# Fitting a helical minibinder to SlyX

How does a small protein grip a helix whose greasy side chains are interspersed with polar and charged ones? The site on Amaricoccus SlyX poses this problem: its leucines and isoleucines offer surface to bury, while neighbouring amides and charges need partners or water.

Target sequence: MPDTDRLTELEIALAHQERLTDDLSDVIRAQSDRIDRLERILLRLAQRVEAAGDDAETPAANVAPPHW

Starting binder, 77 residues in two helices: SLSERVRRVMERLREAREKHEEVRELSEAYEEKLAQNREMAAEVLEEGFEEIAALAAGIEAELDEIEEEVAELWAEL

Predicted starting complex, target first:
Amino acid sequence: MPDTDRLTELEIALAHQERLTDDLSDVIRAQSDRIDRLERILLRLAQRVEAAGDDAETPAANVAPPHW
Amino acid sequence: SLSERVRRVMERLREAREKHEEVRELSEAYEEKLAQNREMAAEVLEEGFEEIAALAAGIEAELDEIEEEVAELWAEL
């Protein structure tokens, strides 16, 4: 009987964990979409920066931290 | 320069993609184990879930930072 009670609790916990895992899988799948979108935006940004001329800005106009 | 900032953000996104691919592979392997070991102790399976969830949350935070930097770069154009 103790083995049966423990197995039942494990089955309930397993079913709960399966539901949580499905939700996490959706989050991870959405991450792929976010990354793909950002990549497209960055490629457009890179093209526009090149069109504007990299050297058009002086170091004094760039306030980014030195170690970025 | 804007060019250097764009390159740095592109590197951060590449790193986030690599981490995302690793997490996705871990999640797929975890789902496979879950299907094979339905009678496994809940504590072991819960620990695997918690680790994957923490890694995914870290990627969400990095993507939030990348999005902020991208918006700032666009505002400077």

All structures and binding effects here are computed predictions, not measurements. Each variant is made from the running best and compared with it. Mutated residues belong to the binder, and their contact partners to the target.

## L2->V/V9->A/Y30->K/E67->Q

L2 contacts target V49 and E57, V9 meets L42, Y30 meets T21, and E67 pairs with R34. What follows from changing all four?

Result: Binding is predicted to diminish. No reliable pose emerges, so the cause cannot be traced.

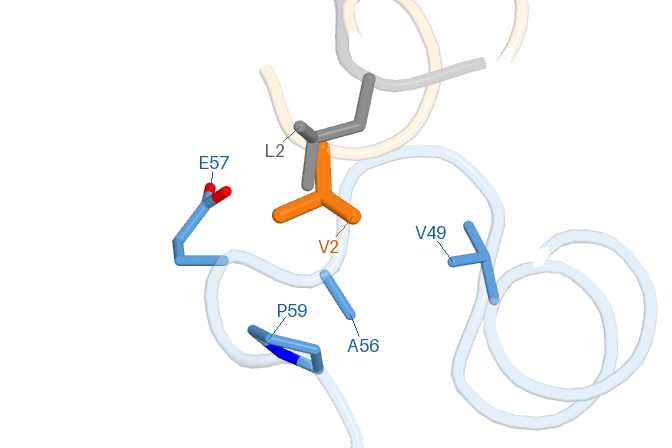
L2->V near target V49 and E57, with the old side chain gray, the new one orange and target residues blue. Only one of the repeated predictions is pictured each time, with dashes for its possible hydrogen bonds; a bond that most other predictions lack is treated as absent in the text.

## S1->Y/R8->I/A42->M/F49->M

Only F49 makes substantial contact, lying against target Q17, L20, T21 and L24. How does this set fare?

Result: Predicted binding is essentially unchanged. The binder shifts and M49 only grazes target L7. New packing by binder L34 and L45 may compensate.

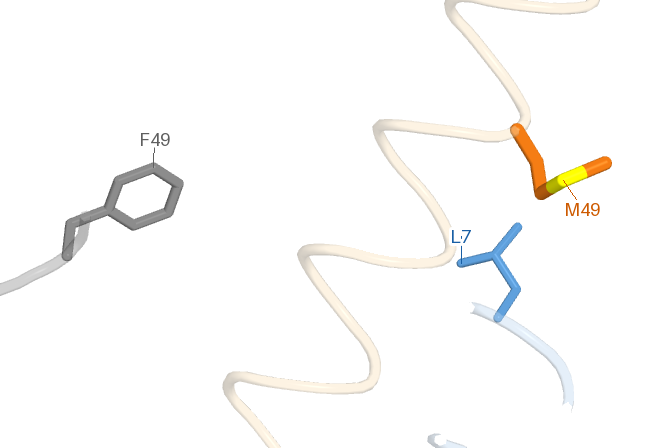
F49->M with target L7, the old binder overlaid on the new pose.

## R38->K/L45->Q/F49->H

R38 rests on target L14, L45 brushes L14 and Q17, and F49 covers the patch around L20. What does greater polarity do here?

Result: The modelled interface holds level. K38 pairs with target E18 and Q45 hydrogen-bonds to E11, perhaps offsetting the packing that H49 gives up.

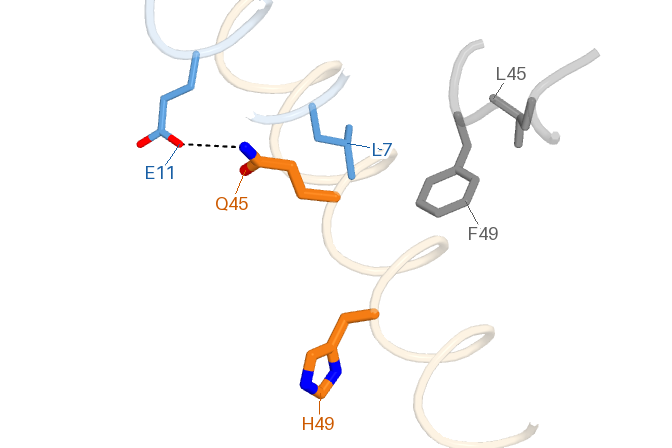
F49->H/L45->Q with target L7 and E11, the old binder overlaid on the new pose.

## Y30->T/E39->N/L73->Q

Y30 leans on target T21, E39 skims L7, L10 and L14, and L73 meets L45. How much do these contacts matter?

Result: There is no clear predicted change. The pose moves and none of the new side chains keeps a partner, suggesting that these contacts are replaceable.

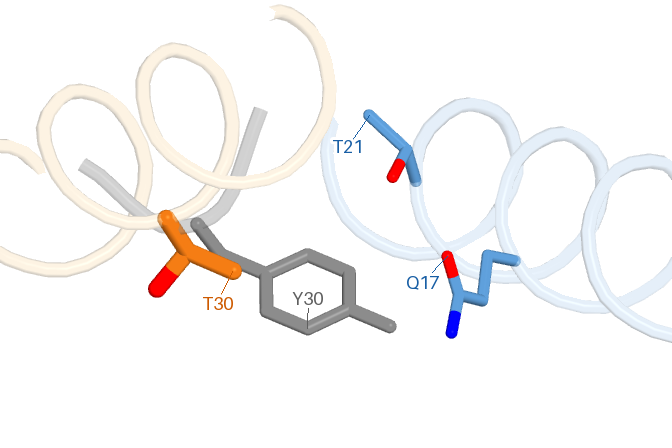
Y30->T near target Q17 and T21.

## S3->A/Y30->H/E46->R/V70->A

S3 hydrogen-bonds to target D54, Y30 touches T21, E46 grazes Q17, and V70 meets L42. What is the net effect?

Result: Predicted binding stays put. H30 retains target T21, while A3 and A70 lose their predecessors' contacts. As the pose shifts, binder L34 and L45 again find packing that may compensate.

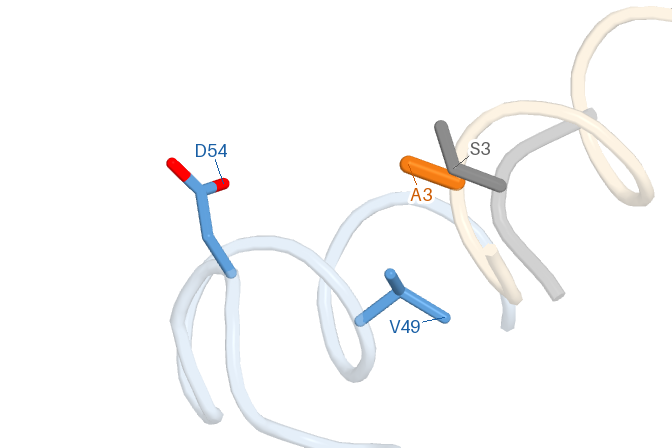
S3->A near target V49 and D54.

## M10->L/A41->D/A56->L/D64->P

M10 sits on target L42, A41 brushes L10, the backbone of A56 hydrogen-bonds to Q31, and D64 pairs with R34. How does the interface respond?

Result: A large predicted gain makes this the running best. L56 keeps the backbone bond and adds packing on target V27 and I28. L10 still meets L42, D41 has no steady partner, and P64 forfeits the salt bridge. Burying more hydrophobic surface at 56 is a plausible cause, though no mutation is isolated.

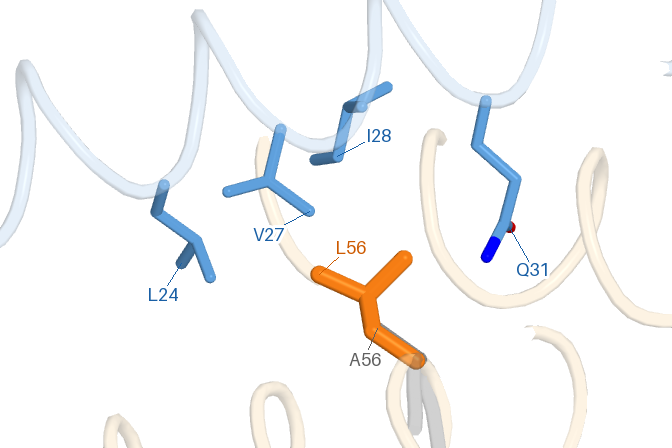
A56->L with target L24, V27, I28 and Q31, the old binder overlaid on the new pose.

## L10->W/F49->R/L56->T

L10 contacts target L42, F49 now covers L20 and L24, and L56 lies on V27 and I28. What happens when all three change shape?

Result: The modelled interface is about as good as before. T56 keeps the backbone bond but packs on target L24. W10 spreads across E39, L42 and L43, and R49 hydrogen-bonds to Q17, possibly making up for the leucine.

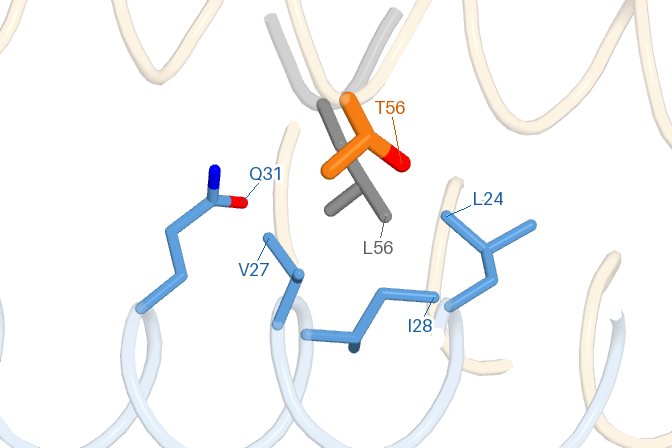
L56->T near target L24, V27, I28 and Q31.

## F49->M/A53->W/A75->L

F49 covers target L20 and L24, whereas A53 barely reaches L24 and A75 grazes N62. What does redistributing bulk do?

Result: Neither gain nor loss is predicted. W53 covers target D23, L24 and V27, but the binder's far end loses contacts with L45 and R48, so the effects may cancel.

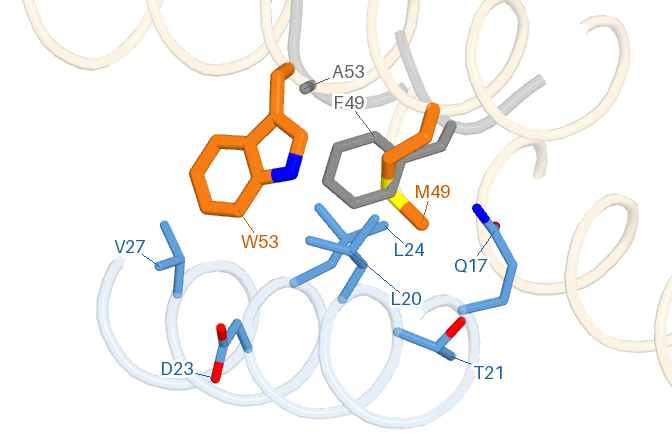
F49->M/A53->W near target L20, D23, L24 and V27.

## V6->A/R17->P/L56->P/L63->F

V6 contacts target L45 and A46, R17 pairs with D36 and E39, L56 covers V27 and I28, and L63 meets R34 and I35. How does this combination fare?

Result: The modelled interface deteriorates sharply. P17 loses both salt bridges and A6 most of its packing, although P56 and F63 stay in contact. Proline lacks the backbone NH that helices rely on, so placing one in each helix probably adds strain.

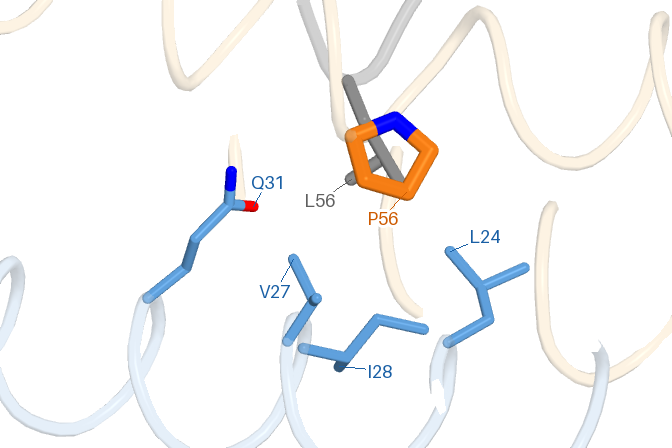
L56->P near target L24, V27, I28 and Q31.

## A16->Y/R17->K/H20->Y/F49->Y

A16 brushes target I35, R17 pairs with D36 and E39, and F49 covers L20 and L24. H20 nestles among I28, Q31, S32 and I35, hydrogen-bonding to Q31. What do three tyrosines and a lysine do?

Result: The predicted loss is large. K17 keeps both salt bridges and Y49 its packing, but Y20 bonds to the backbone of target I28 instead of to Q31. Binder L56 loses its hold on V27, I28 and Q31, suggesting that the bigger ring crowds the centre.

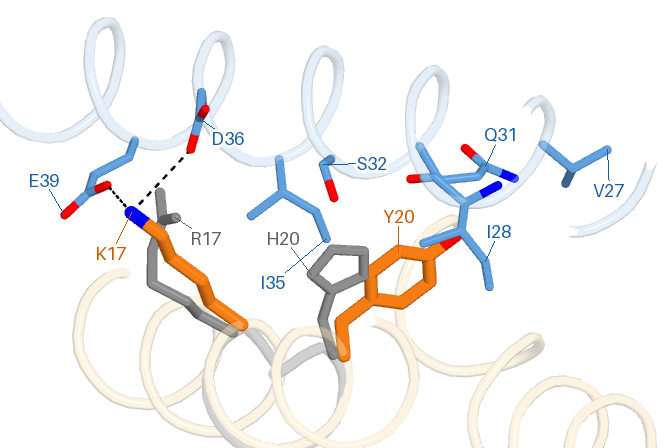
H20->Y/R17->K near target I28, Q31, I35, D36 and E39.

## L2->A/Y30->Q/L56->K/E76->I

L2 touches target V49, Y30 now hydrogen-bonds to Q17, L56 covers V27 and I28, and E76 skims T58. What do these replacements change?

Result: They are predicted to diminish binding greatly. K56 keeps target V27 but loses I28 and the bond to Q31, while Q30 has no steady partner. A charge probably suits this greasy patch poorly, though the other mutations may contribute.

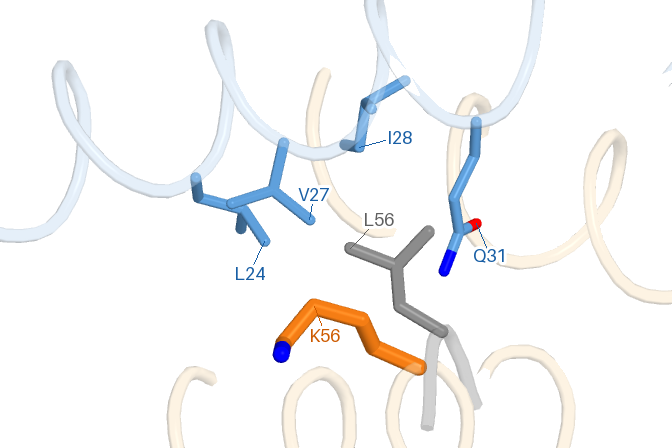
L56->K near target V27, I28 and Q31.

## V9->A/Y30->M/A75->V

V9 meets target L42, Y30 bonds to Q17, and A75 grazes N62. How sensitive are these positions?

Result: Predicted binding barely moves. A9 still reaches target L42, and M30 and V75 make no steady contact. The bond from Y30 appears dispensable.

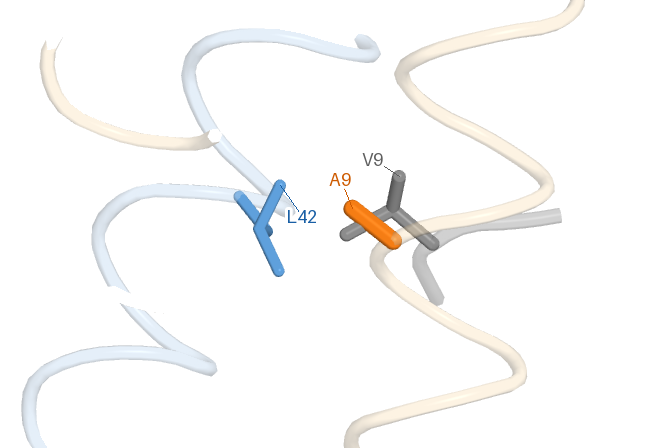
V9->A beside target L42.

## L2->M/L56->D/E60->K

L2 touches target V49, L56 covers V27 and I28, and E60 engages Q31 and R34. What comes of rearranging charge?

Result: The modelled interface deteriorates. M2 retains target V49, and D56 hydrogen-bonds to Q31 but leaves the hydrophobic patch. K60 loses both polar links and brings positive charge near R34. Either central mutation could be responsible.

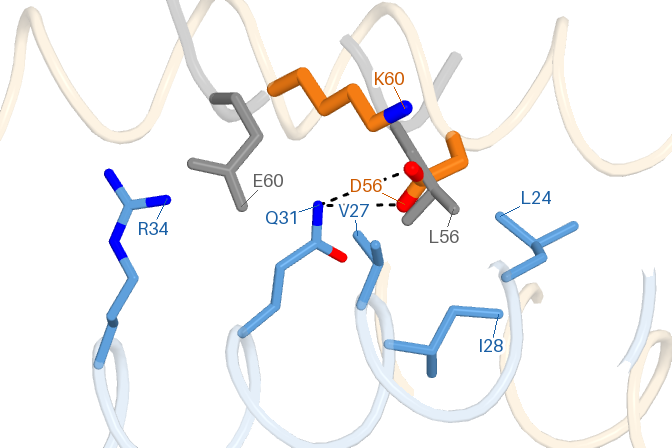
L56->D/E60->K near target V27, I28, Q31 and R34.

## S1->N/L73->Y/W74->M/E76->S

S1 touches target A56, L73 meets L45, W74 spans L45, R48, P65 and P66, and E76 skims T58. What does remodelling the chain ends do?

Result: A large loss is predicted. The pose shifts, Y73 and M74 settle on target A52, and binder L13 leaves L42. L73 was replaced earlier without a predicted penalty, so losing tryptophan's broad surface is a likely contributor, though the new tyrosine could also interfere.

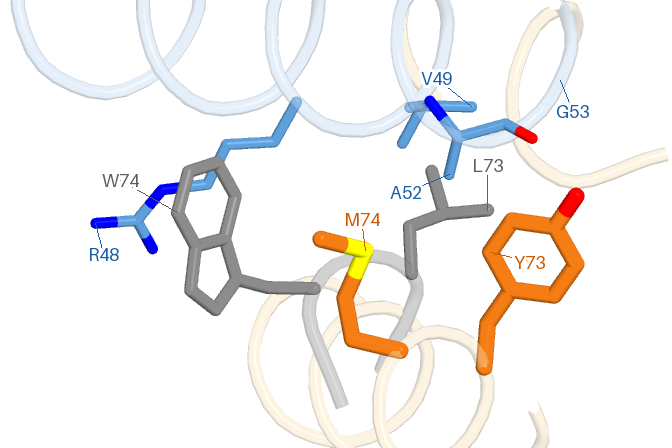
W74->M/L73->Y with target R48, V49 and A52, the old binder overlaid on the new pose.

## L45->W/F49->N/P64->D

L45 barely reaches target Q17, F49 covers L20 and L24, and P64 grazes R34. How does this trio perform?

Result: It is predicted to boost binding and becomes the running best. W45 lies across target L14, Q17 and E18 and hydrogen-bonds to T21. N49 bonds to Q17 and T21 while touching L24, and D64 restores the salt bridge to R34. Better matching of this partly polar stretch may help, as may removing a helical proline.

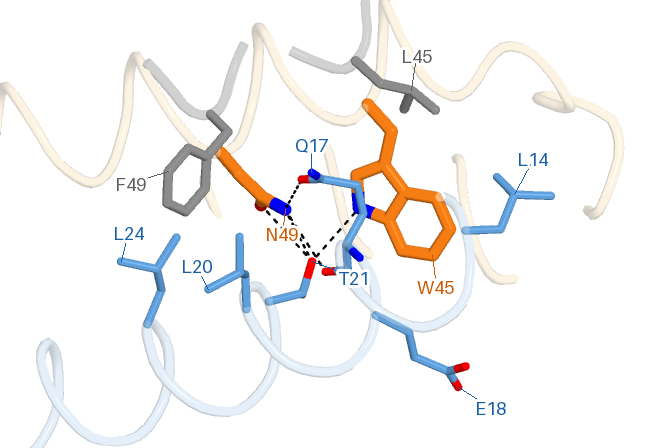
F49->N/L45->W near target L14, Q17, E18, T21 and L24.

## S3->A/A42->P/A71->E

S3 brushes target V49, A42 rests on L14, and A71 has no steady partner. What do these peripheral mutations do?

Result: Predicted binding remains level. P42 contacts target L10, A13 and L14, and E71 bonds to W68, with no evident benefit. Proline is probably tolerated because position 42 lies at the start of a helix.

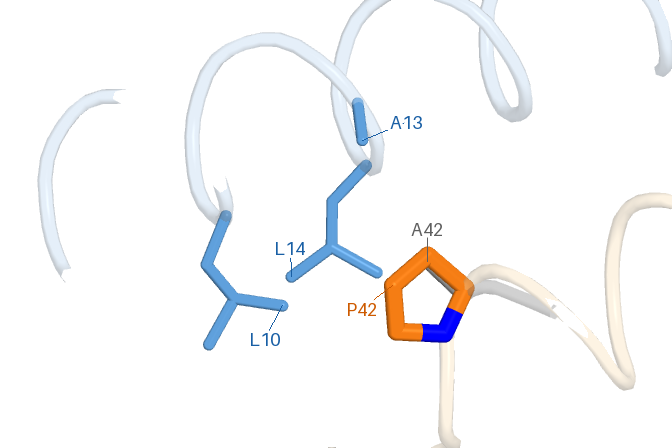
A42->P with target L10, A13 and L14, the old binder overlaid on the new pose.

## E21->A/R24->S/E31->V/V70->A

E21 has no steady partner, R24 leans on target I28, E31 touches T21 and bonds to S25, and V70 meets L42. What does trimming them do?

Result: The modelled interface is little changed. S24, V31 and A70 only graze the target, suggesting that these positions play supporting roles.

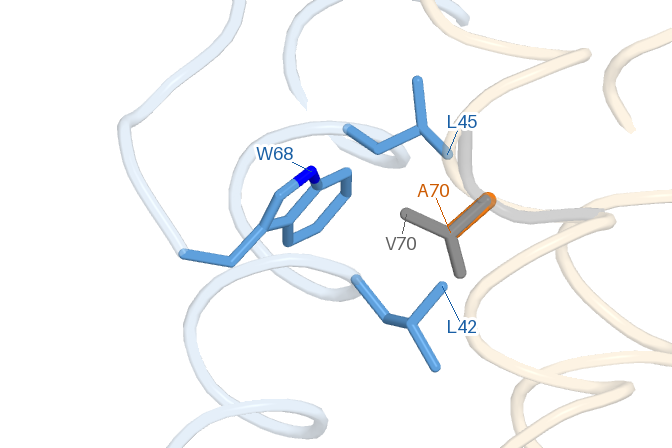
V70->A with target L42, L45 and W68, the old binder overlaid on the new pose.

## What SlyX wants from a binder

The overall best carries M10->L/A41->D/L45->W/F49->N/A56->L. Its pose is confidently modelled, with a large predicted gain over the start.

Final sequence: SLSERVRRVLERLREAREKHEEVRELSEAYEEKLAQNREMDAEVWEEGNEEIAALLAGIEAELDEIEEEVAELWAEL

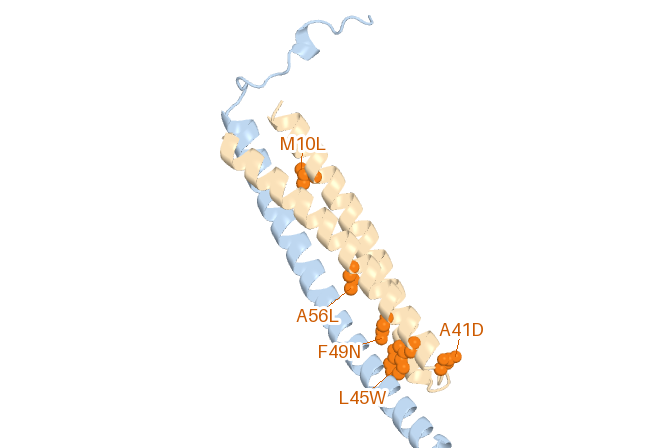
The final complex, with the target pale blue, the binder pale orange and side chains differing from the start as orange spheres.

Because mutations came in groups, individual roles are inferred. The predictions favor a hydrophobic core, with binder L13 and L63 around target I35 and L38, and W74 against I41, L45 and R48. At the centre they favor binder H20 bonding to target Q31, and an uncharged residue at 56, such as leucine covering V27 and I28.

Along the flanks, they favor complementary charges: binder R17 facing target D36 and E39, and binder E60, D64 and E67 around target R34. Near target Q17 and T21, they favor a broad ring at binder position 45 together with a small hydrogen-bonding side chain at 49.

The predictions argue against prolines in mid-helix, charge at 56, a positive residue at 60, a bulkier ring at 20 and loss of the tryptophan at 74.